Interviewer: The target is a polymerase beta nucleotidyltransferase domain-containing protein from Bacillota.

Target sequence: MVLDISDIYAEIKNIAAKYENIQKVMLFGSRARGDNREKSDIDIAVFPKECPFEQEAAFWLEIEDIDTLLKFDIAVINEDTERELIENIERDGVLLYGQDQKKV

Starting binder: QNFVERIVRILRRMQIRNPDYADLLERLINSVLSMARAGESERSILETVFMVFLEITRLKRAAKRQ

Predicted structure:
């Protein structure tokens, strides 16, 4: 049985919410643009804030533990991230999870 | 115990998804099992797994560029 893509996005959101040091998760790539195929990778950009490696590793492992056959492409965004990738995310990115100050 | 079994399960799932890295992931699984038998800490095992994750990410990025 294959999880619906919306179920996978919801699971990513639930996982990210467990980690105080994960500020934001954005979808990028073909799924964010809407030109994906059914089997396209799930490309996500993760925005940590002074996150201990144990928490980054735990987050990554939980994402990979989602019950799907689709591949994840997980990009951790920091000061060393390639300019082209940042530009793609700024242009096409779709917010999956964010720590928002107006949250109710 | 549960920690090691969980790690290996996740790594095997990654193996199925990522055949291009299946050999690397198999070696990682064997390392995790060896470290657990040797009494290595959960932190040490996580560090090893995370270092390989970072390497796979670097390789995927390089493969997408020129």
């Amino acid at each position: 049985m294959v999880l619906d893509i919306s179920d996978i996005y919801a699971e990513i959101k639930n996982i990210a919410a467990k980690y105080e040091n994960i500020q934001k998760v954005m979808l990028f790539g073909s799924r964010a643009r809407g030109d994906n195929r059914e089997k396209s990778d799930i490309d996500i950009a993760v925005f940590p804030k002074e996150c201990p490696f144990e928490q980054e590793a735990a987050f990554w492992l939980e994402i990979e533990d989602i019950d799907t056959l689709l591949k994840f492409d997980i990009a951790v965004i920091n000061e060393d991230t390639e300019r082209e990738l940042i530009e793609n995310i700024e242009r096409d990115g779709v917010l999956l999870y964010g720590q928002d100050q107006k949250k109710v | 115990q549960n920690f090691v079994e969980r790690i290996v399960r996740i790594l095997r799932r990654m193996q199925i998804r990522n055949p291009d890295y299946a050999d690397l992931l198999e070696r990682l699984i064997n390392s995790v099992l060896s470290m657990a038998r040797a009494g290595e800490s959960e932190r040490s095992i996580l560090e090893t797994v995370f270092m390989v994750f970072l390497e796979i990410t670097r390789l995927k990025r390089a493969a997408k560029r020129q």

Designer: All structures and binding outcomes here are computed predictions, not measurements.

Interviewer: The first mutant has tryptophan in place of Ile7, which rests against target Leu61 from the binder's first helix. What happens?

Designer: It is predicted to bind more tightly and becomes the reference. Trp7 still meets Leu61, and binder Leu11 now touches target Trp60 and Leu61, so this hydrophobic patch may be better covered.

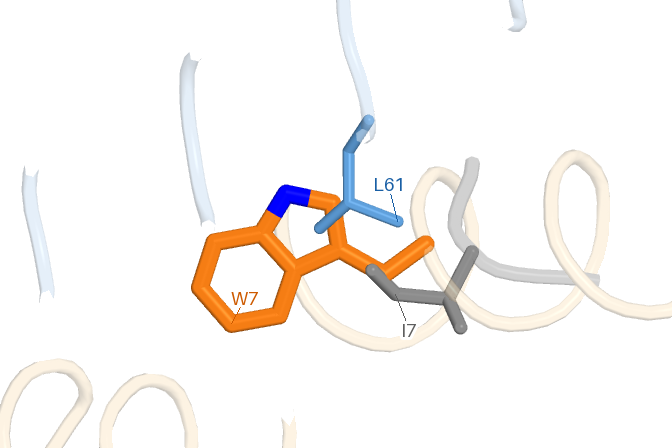
Tryptophan in place of Ile7 beside target Leu61, with the old side chain gray, the new one orange and target residues blue. These views use one predicted model apiece and draw its polar contacts as dashes; the text goes by what most predictions agree on, which may be fewer bonds.

Interviewer: In the binder's third helix, Leu46 contacts target Glu54, Ala57 and Ala58. What about histidine in its place?

Designer: Predicted binding is far weaker. His46 only grazes Glu54 and Ala57, suggesting that a polar ring fits the small alanines poorly.

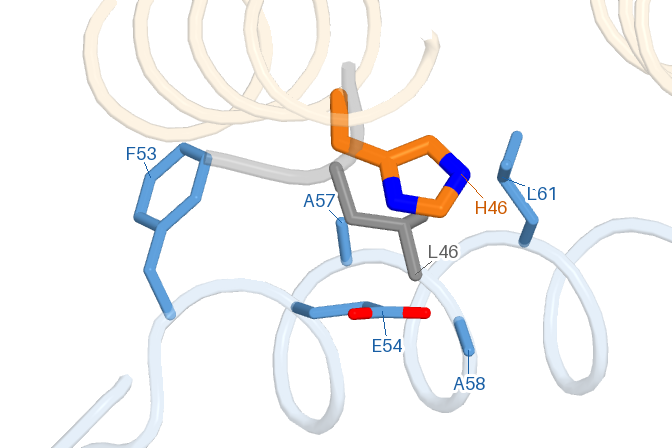
Histidine in place of Leu46, with target Glu54, Ala57 and Ala58.

Interviewer: Next come valine in place of Ile10, which lies against target Leu61, Glu64 and Asp65, and alanine in place of second-helix Leu25, which brushes target Trp60.

Designer: The pair is predicted to bind far more weakly, and the binder cannot be placed reliably on the target. Both mutations remove hydrophobic bulk, possibly loosening the interface or the fold, but their effects cannot be separated.

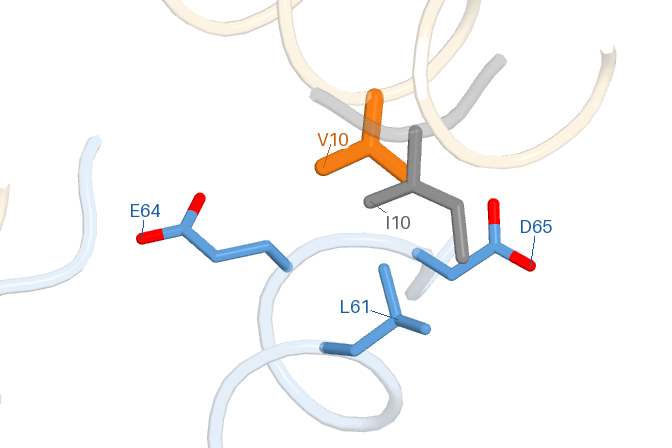
Valine in place of Ile10, with target Leu61, Glu64 and Asp65.

Interviewer: How does phenylalanine in place of Leu46 fare against target Glu54 and the two alanines?

Designer: It is predicted to bind much more weakly. Phe46 keeps Glu54 but loses both alanines. With histidine also disfavored, the site seems to need leucine's shape, and hydrophobicity alone is not enough.

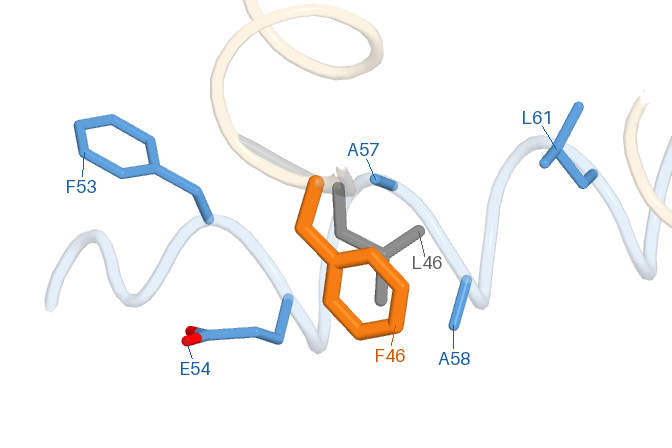
Phenylalanine in place of Leu46, with target Glu54, Ala57 and Ala58.

Interviewer: And valine in place of Leu11, which touches target Trp60 and Leu61 in the reference?

Designer: The prediction is far weaker binding, with no trustworthy arrangement of the complex to inspect. Valine is shorter and less suited to helices, and either property could matter.

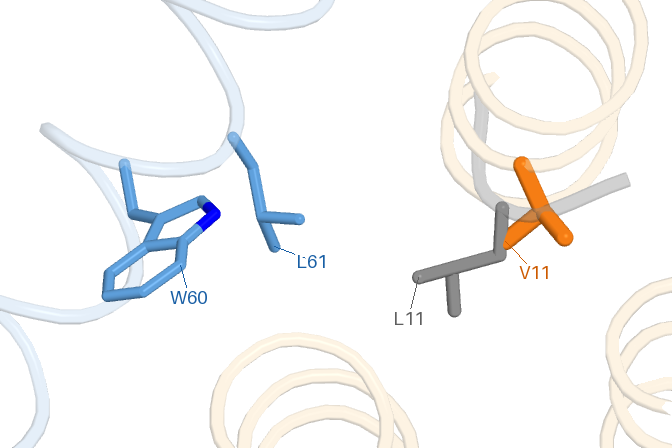
Valine in place of Leu11, with target Trp60 and Leu61.

Interviewer: Another mutant restores isoleucine in place of Trp7, beside target Leu61, and has tyrosine in place of Phe50, a third-helix residue contacting target Pro52, Phe53, Glu56 and Ala57.

Designer: This one is predicted to bind more tightly, and both mutations enter the reference. Ile7 keeps Leu61, though binder Leu11 loses its contacts. Tyr50 trades target Pro52 for Trp60, perhaps improving aromatic packing. Only Tyr50 now differs from the start, so it accounts for the gain over that design.

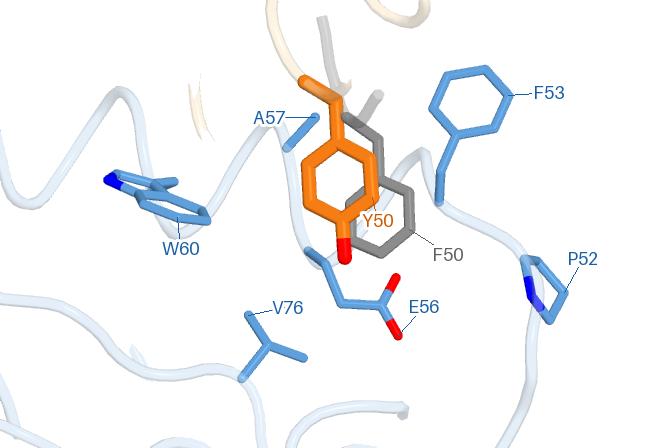
Tyrosine in place of Phe50, with target Pro52, Phe53, Glu56, Ala57 and Trp60.

Interviewer: Binder Arg9 forms a salt bridge with target Asp65. What does alanine in its place do?

Designer: Predicted binding hardly changes, and the reference keeps Arg9. Alanine makes no lasting target contact. The bridge may be dispensable because binder Arg13 also pairs with Asp65.

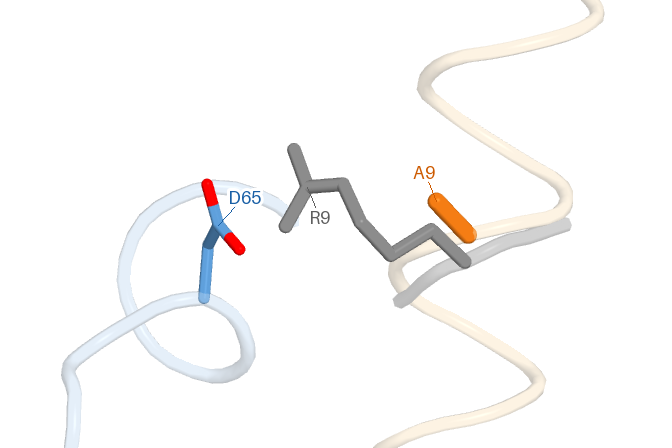
Alanine in place of Arg9, with target Asp65.

Interviewer: Binder Arg17, in the first helix, hydrogen bonds to the target backbone at Glu64, Ile66, Thr68 and Leu70, forms a salt bridge with Glu64, and touches Lys71 and Phe72. What about asparagine in its place?

Designer: The mutant is predicted to bind about as tightly, so Arg17 stays. Asn17 merely skims target Thr68, Leu69 and Lys71. Binder Arg13 gains a hydrogen bond to Thr68's backbone, which may compensate.

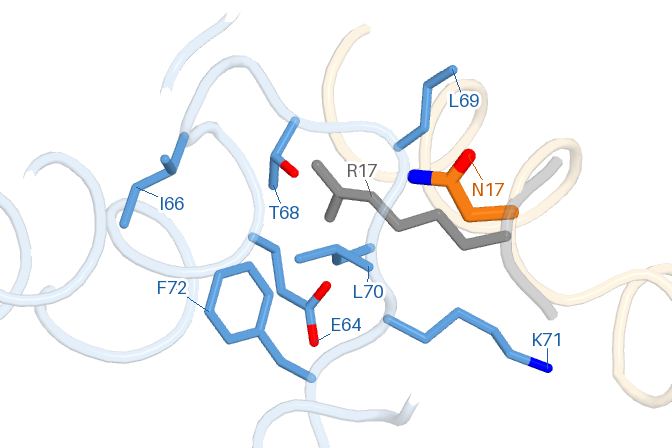
Asparagine in place of Arg17, with target Glu64, Ile66 and Thr68 through Phe72.

Interviewer: In the third helix, binder Thr57 hydrogen bonds to the backbone of Ile74, on a target strand. Suppose serine takes its place?

Designer: Tighter binding is predicted, and Ser57 joins the reference. It preserves the hydrogen bond and adds contact with target Trp60. Dropping threonine's methyl group may allow a closer fit.

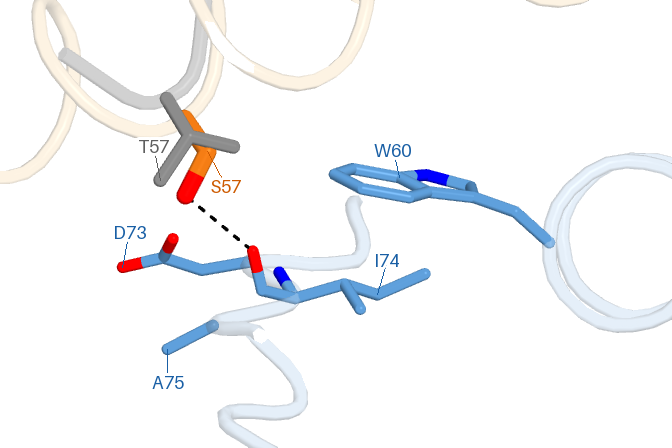
Serine in place of Thr57, with target Trp60 and Ile74.

Interviewer: What about leucine in place of Arg17, which holds its earlier partners and also touches target Leu69?

Designer: Predicted binding is essentially level, leaving the reference unchanged. Leu17 contacts only Leu69. Binder Arg13 leaves target Asp65 for the backbone of Glu64 and Thr68, again possibly filling in.

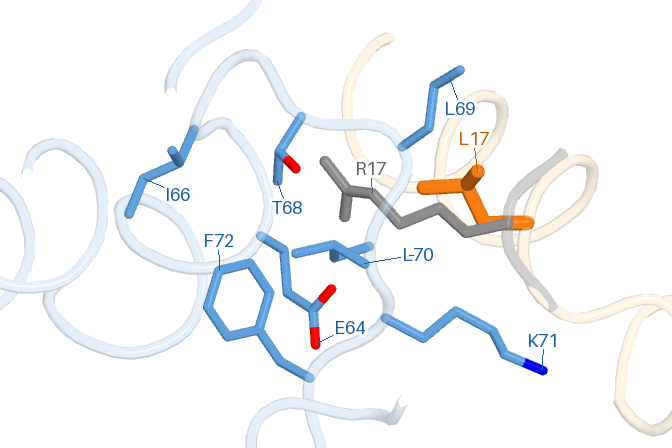
Leucine in place of Arg17, with target Glu64, Ile66 and Thr68 through Phe72.

Interviewer: Met14, in the binder's first helix, lies against target Glu64. How does lysine in its place fare?

Designer: It is predicted to bind far more weakly. Lys14 keeps the contact and adds a salt bridge to Glu64, but binder Arg13 loses its bonds to target Asp65, and binder Arg17 its bond to Glu64's backbone. Another positive charge may disturb those neighboring arginines.

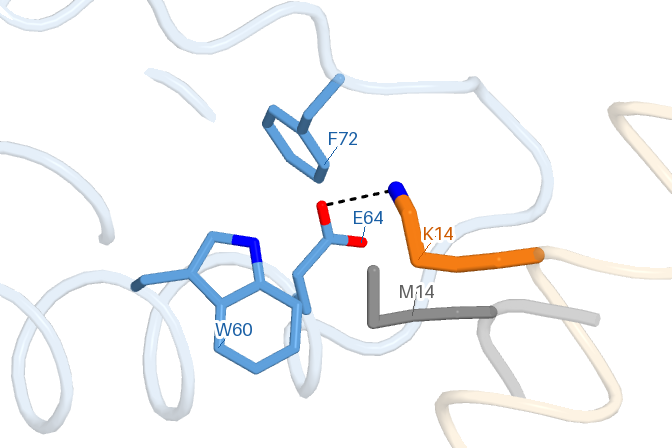
Lysine in place of Met14, with target Trp60, Glu64 and Phe72.

Interviewer: And leucine in place of Met14, facing that same glutamate?

Designer: Weaker binding is predicted. Leu14 scarcely reaches target Glu64, and binder Asn18 loses contact with target Lys71. Taken with lysine, this suggests a preference for a long, flexible, uncharged side chain.

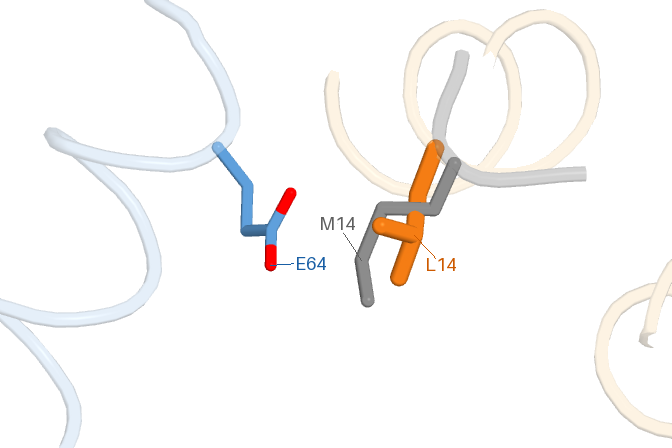
Leucine in place of Met14, with target Glu64.

Interviewer: Binder Val49, in the third helix, only brushes target Leu61. What happens with tyrosine in its place?

Designer: That mutant is predicted to bind more weakly, although Tyr49 reaches target Ala57, Trp60 and Leu61. Binder Phe53 shifts from target Leu61 to Ile74, and binder Ser57 loses Trp60, so the ring may displace well-seated neighbors.

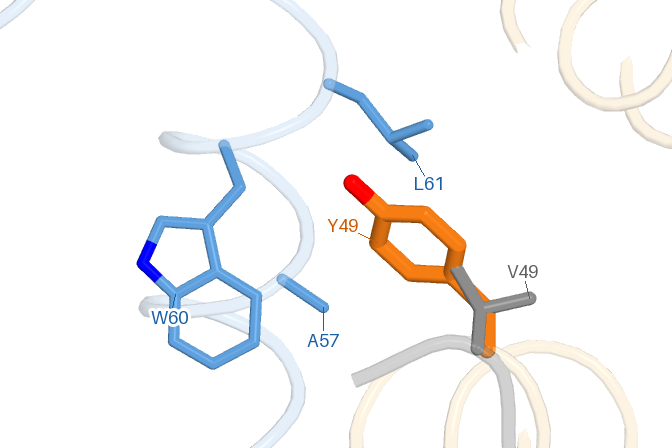
Tyrosine in place of Val49, with target Ala57, Trp60 and Leu61.

Interviewer: Now take valine in place of first-helix Arg6, which grazes target Glu62, together with valine in place of Ser57, the partner of target Trp60 and Ile74.

Designer: Together they give much weaker predicted binding. Val6 has no persistent target contact, while Val57 touches Trp60 but lacks a hydroxyl to bond with Ile74. That loss is a plausible cause, though position 6 may contribute.

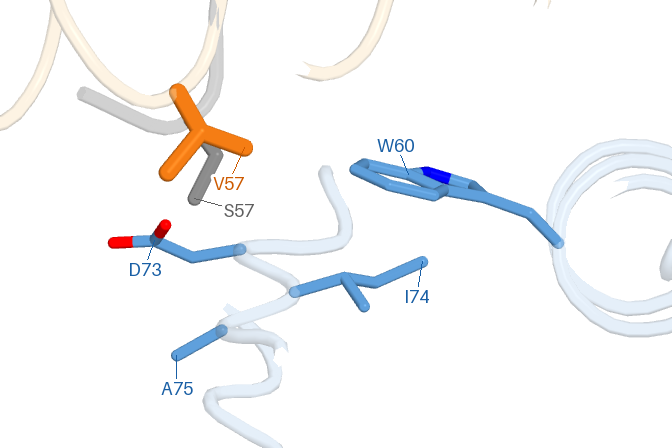
Valine in place of Ser57, with target Trp60 and Ile74.

Interviewer: What about lysine in place of Ser57 alone, at that same spot between target Trp60 and Ile74?

Designer: It is predicted to bind far more weakly. Lys57 only skims target Ile74, Ala75 and Val76, the hydrogen bond disappears, and both it and binder Leu54 lose Trp60. The space probably suits something small with a hydroxyl.

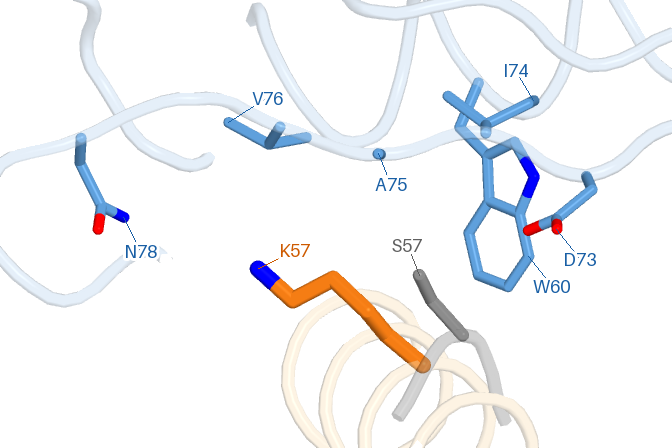
Lysine in place of Ser57, with target Trp60, Ile74, Ala75 and Val76.

Interviewer: And lysine in place of Arg17, with its bonds to target Glu64 and the following loop?

Designer: Predicted binding stays about the same, and so does the reference. Lys17 bonds to the backbone of target Thr68 and Leu70 and touches Leu69 and Lys71, without the Glu64 salt bridge. Arginine's full network appears unnecessary.

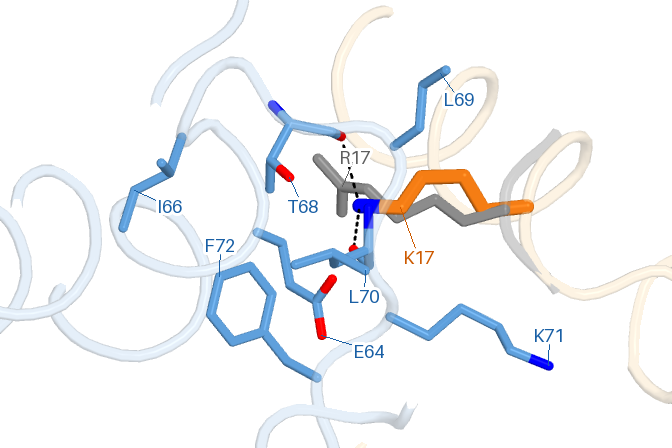
Lysine in place of Arg17, with target Glu64, Ile66 and Thr68 through Phe72.

Interviewer: Which design is best overall?

Designer: The one with tyrosine in place of Phe50 and serine in place of Thr57. It is predicted to bind far more tightly than the start, with a confidently modelled interface.

Its sequence: QNFVERIVRILRRMQIRNPDYADLLERLINSVLSMARAGESERSILETVYMVFLEISRLKRAAKRQ

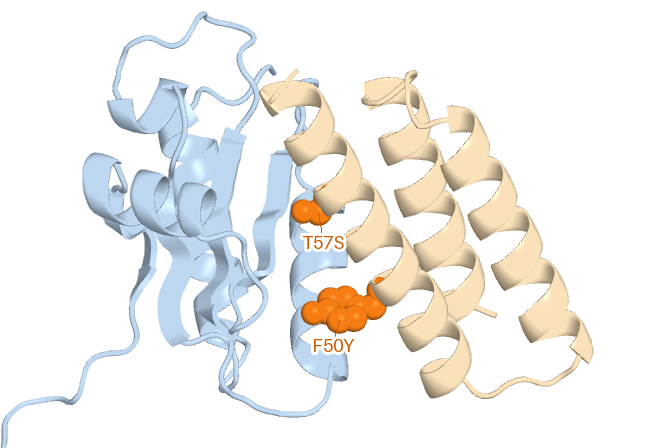
The final complex, with the target pale blue, the binder pale orange and the changed side chains, Tyr50 and Ser57, as orange spheres.

Interviewer: What does this target want from a binder?

Designer: The predictions favor close packing along the target helix bearing Phe53, Ala57, Trp60 and Leu61. On the binder, that means leucine at 46, tyrosine at 50 and hydrophobic support from Ile7, Ile10, Phe53 and Leu54. They also favor flexible, neutral methionine at 14 and a small hydroxyl at 57 to reach target Ile74's backbone.

Binder Arg9 and Arg17 each tolerate the replacements tried, despite their salt bridges. The predictions argue against rings at 46, tyrosine at 49, lysine or leucine at 14, lysine at 57, and shortening Leu11, or Ile10 and Leu25 together. An added contact seems to help only when the neighboring side chains still fit.